The target is dephospho-CoA kinase from Salisediminibacterium.

Target sequence: MIIGLTGGIGTGKSTVSKMMRGFDWVVVDADVIARQVVEPHEPAFEAIVEAFGDDIVSEETGTINREKLGRIVFDDEEKRERLNSIVHPAVREAMKAEAEEAKDYGAEVVVMDIPLLIESDLFHMVERTVLVYAPEEQQIERVMERNGLTEDEVRARLRAQLPIEEKKQRVDDVIDNSGSLEELEAEVSAYVETIHNLLA

Starting nanobody, numbered sequentially along the chain: QVQLQESGGGLVQAGGSLRLSCAASGSLSDVFEMGWYRQAPGKQREFVAISIYGRTGYAGSVKGRFTISRDNAKNTVYLQMNSLEPEDTAVYYCNVRSEWGSYWGQGTQVTVSA

This is the structural model for those sequences.
Amino acid sequence: MIIGLTGGIGTGKSTVSKMMRGFDWVVVDADVIARQVVEPHEPAFEAIVEAFGDDIVSEETGTINREKLGRIVFDDEEKRERLNSIVHPAVREAMKAEAEEAKDYGAEVVVMDIPLLIESDLFHMVERTVLVYAPEEQQIERVMERNGLTEDEVRARLRAQLPIEEKKQRVDDVIDNSGSLEELEAEVSAYVETIHNLLA
Amino acid sequence: QVQLQESGGGLVQAGGSLRLSCAASGSLSDVFEMGWYRQAPGKQREFVAISIYGRTGYAGSVKGRFTISRDNAKNTVYLQMNSLEPEDTAVYYCNVRSEWGSYWGQGTQVTVSA
């Protein structure tokens, strides 16, 4: 089973992701894959260097200088389209390959950790969706404490996203992170058991 | 070299209106987030407005008076400012984010006189 894991700002999705790995669920991180497919040994890296030249490679690290590449493609739509045509297929294939490899090693569940899954309309990539939930007021408190933003700014950013209560209505399952860490661990454990029972 | 350039600032009387423009050097088609920030003399930069995937949010002090928008054909982000108050006096900066980077403008001065 392929499960899409999503959440909202300040809901604690990364904490849930870590807990799921503790139950031997395979978690595929889309942001990690996006960085990996452009590593120096990857076909997409070679294609990017061929298309954009060696001066977008950091001499310090040997990796793509994303800031420099970003400036180039911001100024030139044709180059941006070319970059996307190299990277987006590589990311999709790498995510699919990781999910298939995990199943070949006997993983019953593969979790695709997809930030903005709902907003990006990526439901077709997964078989079932789960939202890490926290009430709006807790989202505000957590983001203010973690990021040092004012309440006013956090509220405005929340309104510029799909509200958490609307996200809750668009997913198959909800993991409630409104309580303590111990309560969250119980929520994740119960969810894992529920999914395993569905697979039985 | 300059990815964003603000314009449209100036001196205006309280109650007046201004429209700020933020001209992008390239296409905004891949931009998923855009915002406006401001900095008054001696103060830290503060949030004004944001749009993420077309949904908008505003600071409480400007809600109902300011509107963020974009024109993709002109590669321009706008801030329409109505019912201006002396407290709105600041340098205004635009910001955009795409998959490949985050970009800031150089700022435009807005001065609201009593």
């Amino acid at each position: 089973m392929i499960i899409g894991l999503t959440g909202g700002i300040g809901t604690g999705k990364s904490t849930v992701s870590k807990m799921m790995r503790g139950f031997d669920w395979v978690v595929v991180d889309a942001d990690v894959i996006a960085r990996q497919v452009v590593e120096p040994h990857e076909p997409a890296f070679e294609a990017i260097v061929e298309a954009f030249g060696d001066d977008i490679v950091s001499e310090e690290t040997g990796t793509i200088n994303r800031e420099k590449l970003g400036r180039i493609v911001f100024d030139d739509e044709e180059k941006r389209e070319r970059l996307n045509s190299i990277v987006h297929p590589a990311v999709r294939e790498a995510m699919k390959a990781e999910a298939e490899e995990a199943k070949d090693y006997g993983a019953e569940v593969v979790v695709m950790d997809i930030p903005l899954l709902i907003e990006s309309d990526l439901f077709h990539m997964v078989e079932r969706t789960v939202l890490v939930y926290a009430p709006e007021e807790q989202q505000i408190e957590r983001v203010m404490e973690r990021n040092g933003l004012t309440e006013d700014e956090v509220r405005a950013r929340l309104r510029a996203q799909l509200p958490i209560e609307e996200k809750k209505q668009r997913v198959d399952d909800v993991i409630d992170n409104s309580g303590s860490l111990e309560e969250l661990e119980a929520e994740v454990s119960a969810y894992v058991e529920t999914i395993h029972n569905l697979l039985a | 070299q300059v990815q964003l350039q603000e314009s449209g600032g100036g001196l205006v009387q309280a109650g007046g209106s201004l429209r700020l423009s933020c001209a992008a050097s390239g296409s905004l088609s891949d931009v998923f987030e855009m915002g406006w920030y401001r900095q008054a003399p001696g103060k830290q930069r503060e949030f004004v407005a944001i749009s993420i995937y077309g949904r908008t949010g505003y600071a409480g002090s400007v809600k109902g008076r300011f509107t963020i928008s974009r024109d993709n054909a002109k590669n321009t982000v706008y801030l329409q400012m109505n019912s201006l108050e002396p407290e709105d006096t600041a340098v205004y900066y635009c910001n955009v984010r795409s998959e490949w980077g985050s970009y800031w403008g150089q700022g435009t001065q807005v001065t609201v006189s009593a």

None of these binders was made or tested, so all structures and binding effects are predictions.

## Mutant 1: R55I

The binder's R55, in CDR2, lay against target residues A160, Q161 and L162. Once R55I was introduced, the nanobody became a far weaker predicted binder than the starting design. It had no reliable docked position. A short, branched isoleucine may have been a poor stand-in for arginine's long, flexible chain in this version of the interface.

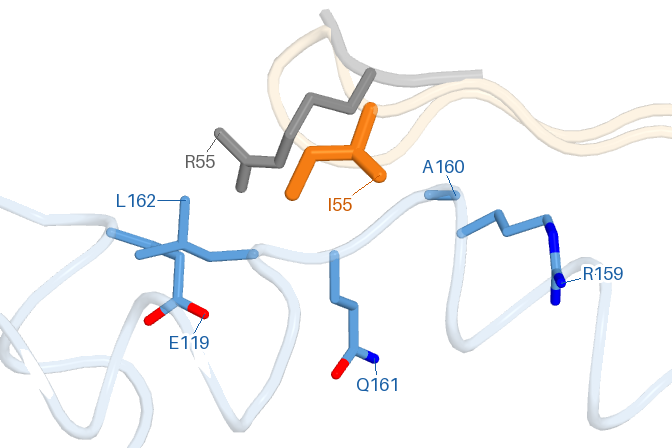
R55I laid onto the starting pose near target R159 to L162, with the old side chain gray, the new one orange and target residues blue. Dashes in these pictures mark polar contacts in a single prediction; only those that persist from model to model count as bonds in the text.

## Mutant 2: E33R/I52V/E99K

In the binder, E33 (CDR1) grazed target R157, I52 (CDR2) rested on A160, and E99 (CDR3) hydrogen-bonded to H88. Introducing E33R/I52V/E99K sharply lowered predicted binding. No clear binding mode emerged. The charge reversals could have put off the target's arginine and histidine, and valine has less reach than isoleucine, but these effects could not be separated.

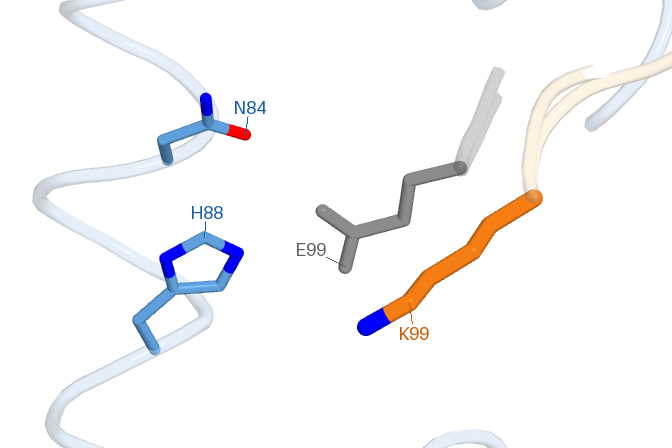
E99K laid onto the starting pose near target N84 and H88.

## Mutant 3: G26E

G26, in the binder's CDR1, brushed target F74 and D75. With G26E, predicted binding went far down. The model could not place the nanobody with confidence. The loop may need glycine's flexibility, or the added acid may have repelled D75.

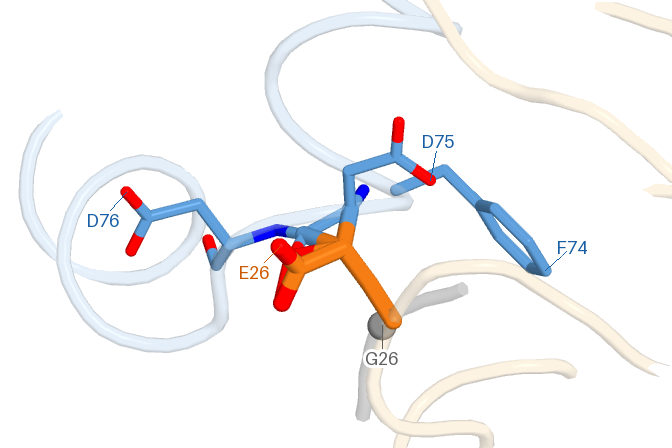
G26E beside target F74, D75 and D76.

## Mutant 4: D30N/Y53R/R97G

The binder's D30 (CDR1) formed a salt bridge with target R80 and a hydrogen bond to N84. Its Y53 (CDR2) leaned on target E119, while its R97 (CDR3) had no lasting partner. When the binder was modified through D30N/Y53R/R97G, its predicted affinity fell steeply. The pose became uncertain, and no single substitution could be blamed.

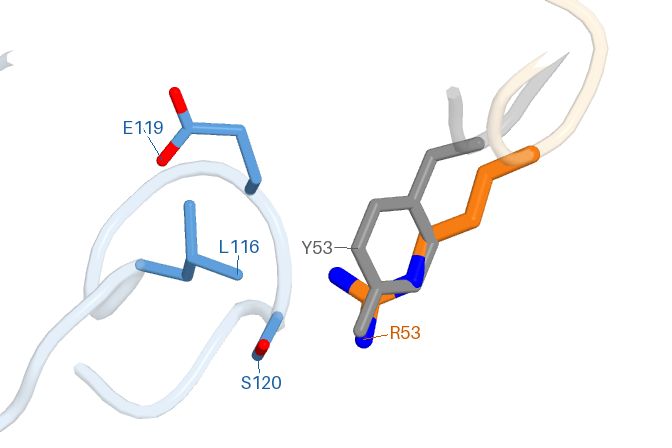
Y53R laid onto the starting pose near target L116, E119 and S120.

## Mutant 5: A59L

A59, in the binder's CDR2, only just reached target D152 and A156. Predicted binding after A59L was better than that of the starting design, and this mutant became the current lead. Leucine packed against D152, although the binder's I50 lost touch with target R157. The larger side chain probably filled space along this helix that alanine had left open.

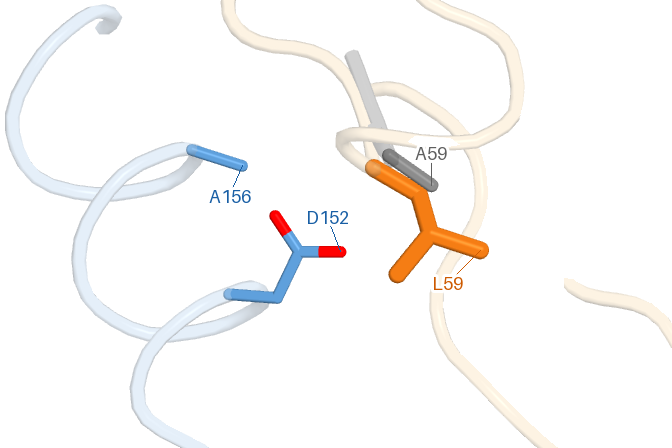
A59L beside target D152 and A156.

## Mutant 6: R55K/Y58G/Y103D

The binder's R55 still lay along target A160 to L162, and its Y58 (CDR2) skimmed A156. Its Y103 (CDR3) packed on target F74 and hydrogen-bonded to the G70 backbone. Once R55K/Y58G/Y103D was introduced, the nanobody became a much weaker predicted binder than the current lead. It found no convincing pose. Swapping an aromatic ring for a charge beside hydrophobic F74 was a plausible cause, though it was not tested alone.

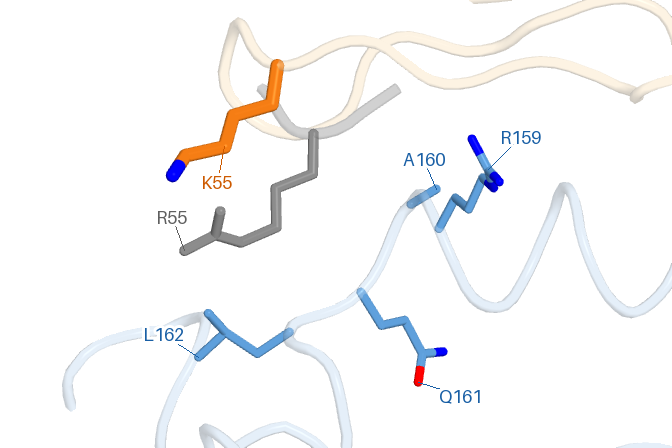
R55K laid onto the current lead's pose near target R159 to L162.

## Mutant 7: S27N/Y58W

The binder's S27, in CDR1, sat against target E77, and its Y58 lightly touched A156. Introducing S27N/Y58W greatly lowered predicted binding. The docking was unreliable. Both substitutions added bulk, but the modest original contacts did not explain so large a drop.

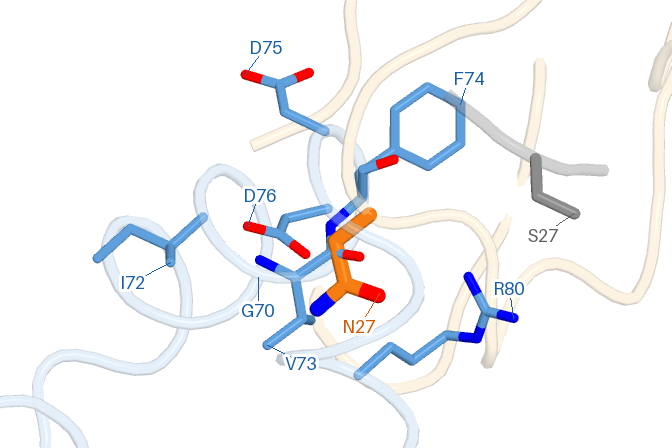
S27N laid onto the current lead's pose near target F74, D75, D76 and R80.

## Mutant 8: G26S/Y53I/T56I

The binder's G26 bordered target F74 and D75, its Y53 packed on E119 and S120, and its T56 (CDR2) grazed R159 and A160. With G26S/Y53I/T56I, predicted binding went down heavily. No trustworthy complex was obtained. The result echoed G26E and fitted a need for glycine, although either isoleucine could also have been responsible.

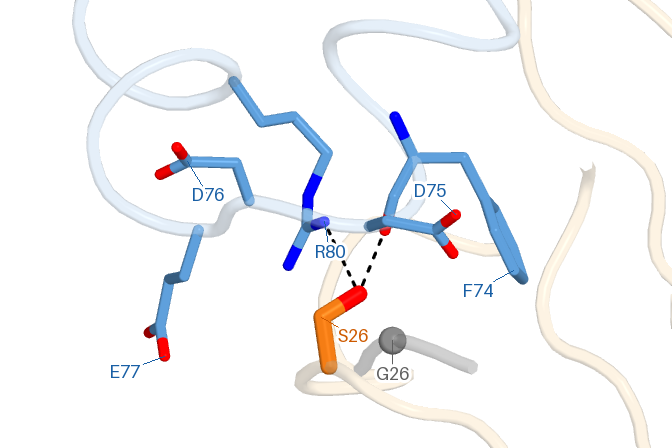
G26S near target F74, D75 and E77.

## Mutant 9: S27K/I52M/Y58M

Here the binder's S27 met target E77, its I52 met A160, and its Y58 was at the edge of A156. When the binder was modified through S27K/I52M/Y58M, its predicted affinity fell a long way. Its placement was again unresolved. Lysine might have paired with E77, but target R80 was also close, and the methionines clouded the interpretation.

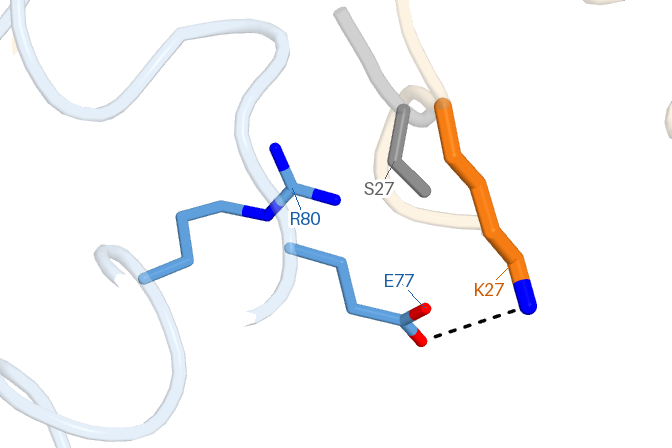
S27K near target E77 and R80.

## Mutant 10: Y53R

The binder's Y53 rested its ring on target E119 and S120. Predicted binding after Y53R alone was far worse than that of the current lead. There was no dependable pose. In this background, the chance of pairing with an acid apparently did not make up for losing the ring.

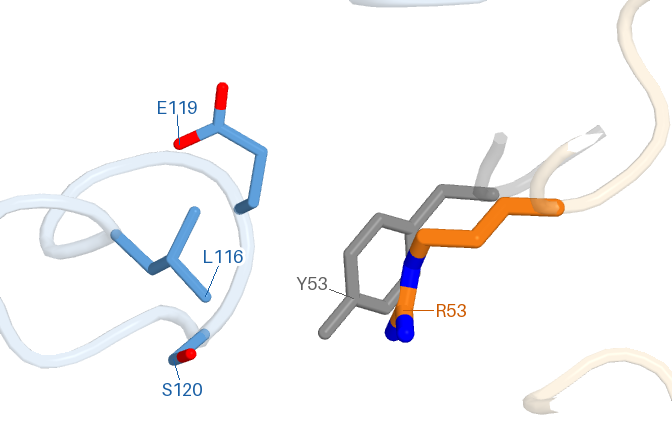
Y53R near target L116, E119 and S120.

## Mutant 11: Y53R/Y58E/Y103F

This mutant replaced the binder's tyrosines at 53 (against target E119 and S120), 58 (near A156) and 103 (on F74 and bonded to G70). Once Y53R/Y58E/Y103F was introduced, the nanobody became a tighter predicted binder and took over as the current lead.

R53 packed on target E119 and hydrogen-bonded to S120, while E58 made a backbone hydrogen bond with target R159. F103 gave up the bond to G70 but packed on R71 and F74. The binder's W100 lost contact with target R66. Since Y53R alone had been so costly, one or both companions presumably changed how it was accommodated.

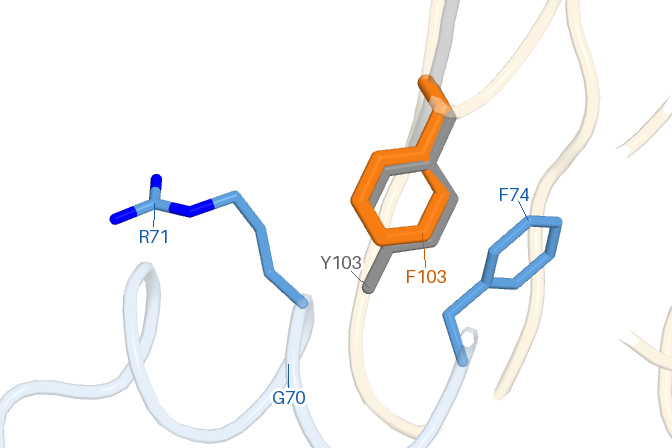
Y103F beside target G70, R71 and F74.

## Mutant 12: D30N/L59R

The binder's D30 held its salt bridge to target R80, while its L59 now only brushed D152 and A156. Introducing D30N/L59R left predicted binding essentially intact, and the current lead was kept. N30 still touched R80 without the charge pair, and the binder's S29 lost a hydrogen bond to the same arginine. New salt bridges joined binder R59 to target D152 and binder E33 to target R157, so gains and losses may have cancelled.

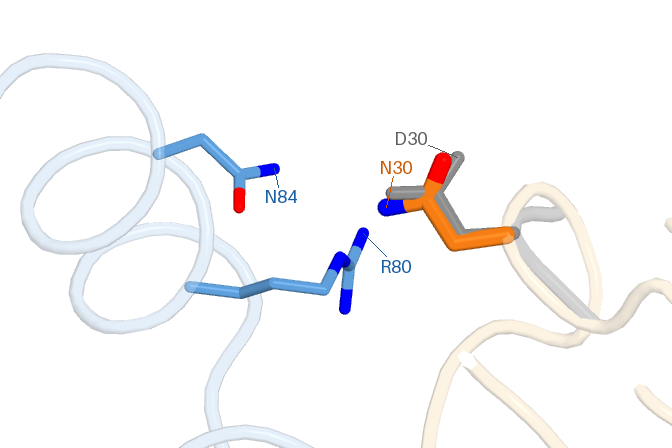
D30N beside target R80 and N84.

## Mutant 13: R55N/S98F

The binder's R55 ran along target A160 to L162 and hydrogen-bonded to the Q161 backbone. Its S98, in CDR3, had no stable contact. With R55N/S98F, predicted binding went up, making this the current lead.

N55 settled against target R159, and F98 packed among G70, V73, F74 and R80. The binder's F32 joined it on F74 and R80, and its E33 paired with R157, while its S29 and D30 let go of R80. Extra aromatic coverage of this largely hydrophobic patch was the likeliest benefit, though S98F was not tested alone.

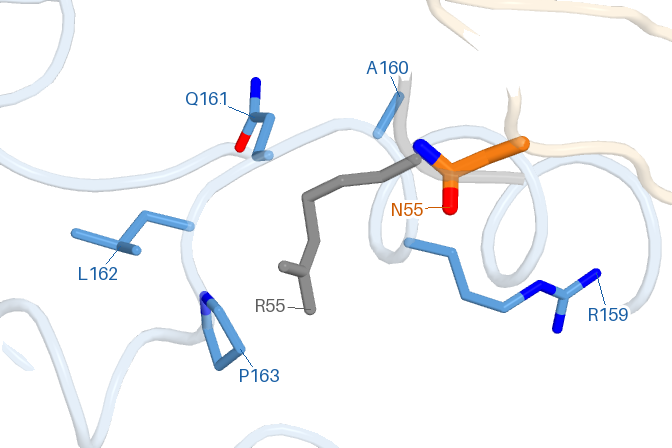
R55N near target R159 to P163.

## Mutant 14: N55R/S102D

The binder's N55 touched target R159, and its S102 (CDR3) had no regular partner. When the binder was modified through N55R/S102D, its predicted affinity held roughly steady, so neither substitution was kept. R55 returned to target A160 to L162, and D102 remained unengaged. The binder's S27 gained bonds to target E77 and R80, while the pairing of its E33 with R157 was lost. This result suggested that F98, more than N55, had driven the previous gain.

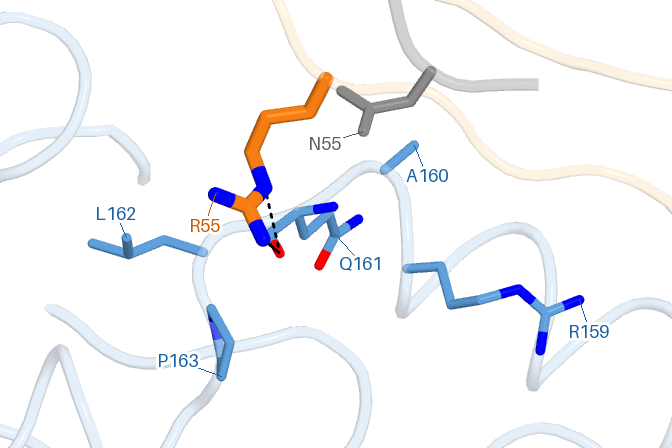
N55R near target R159 to P163.

## Mutant 15: N55M

The binder's N55, against target R159, was now changed on its own. Predicted binding after N55M was on par with that of the current lead, which stayed in place. Methionine packed on target A160. The binder's S27 and L28 picked up contacts around target F74, E77 and R80, while its Y37 and G60 lost hydrogen bonds to E153 and D152. In this background, position 55 seemed to accept polar, charged or nonpolar side chains.

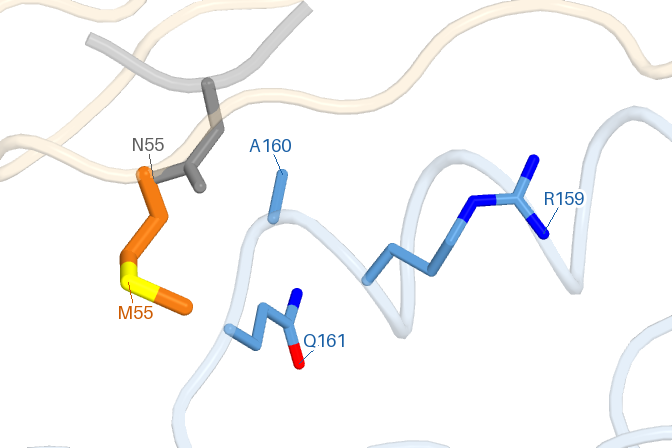
N55M near target R159, A160 and Q161.

## What the predictions favor

The best design was mutant 13, carrying Y53R/R55N/Y58E/A59L/S98F/Y103F. Its modelled interface was confident, and its predicted binding was far better than that of the start.

Final sequence: QVQLQESGGGLVQAGGSLRLSCAASGSLSDVFEMGWYRQAPGKQREFVAISIRGNTGELGSVKGRFTISRDNAKNTVYLQMNSLEPEDTAVYYCNVRFEWGSFWGQGTQVTVSA

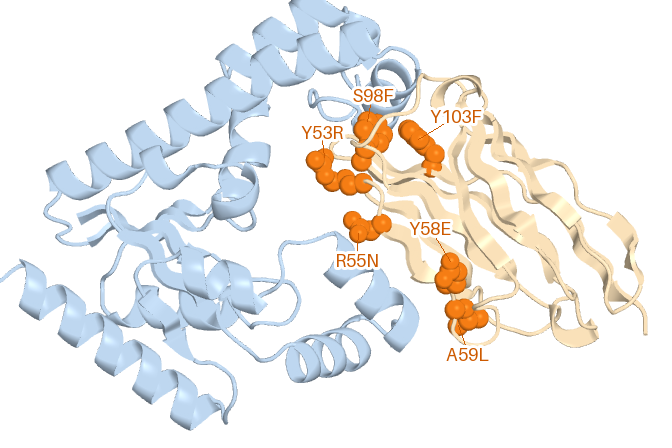
The final complex, with the target pale blue, the binder pale orange and side chains that differ from the start shown as orange spheres.

The predictions favored hydrophobic, mostly aromatic side chains around target F74, supplied by the binder's F32, V96, F98 and F103. Next to them, binder W100 covered target V73, L83 and V87. Polar partners lined the rim, with binder Q3 and S25 bonding to target D75 and binder E99 to H88.

The target's D152 to A160 helix suited a mix of chemistry. On the binder, acidic E33 paired with R157 and the Y37 hydroxyl bonded to E153 and R157, while hydrophobic F47 and I52 packed along the helix. Binder position 55 was permissive in the final background, and position 59 did well with something larger than alanine.

The predictions argued against replacing binder G26 or making Y53R without its companions. With less certainty, because they came only in combinations, they also disfavored a charge at binder position 103, charge reversals at 33 and 99, and substitutions at 27 and 52.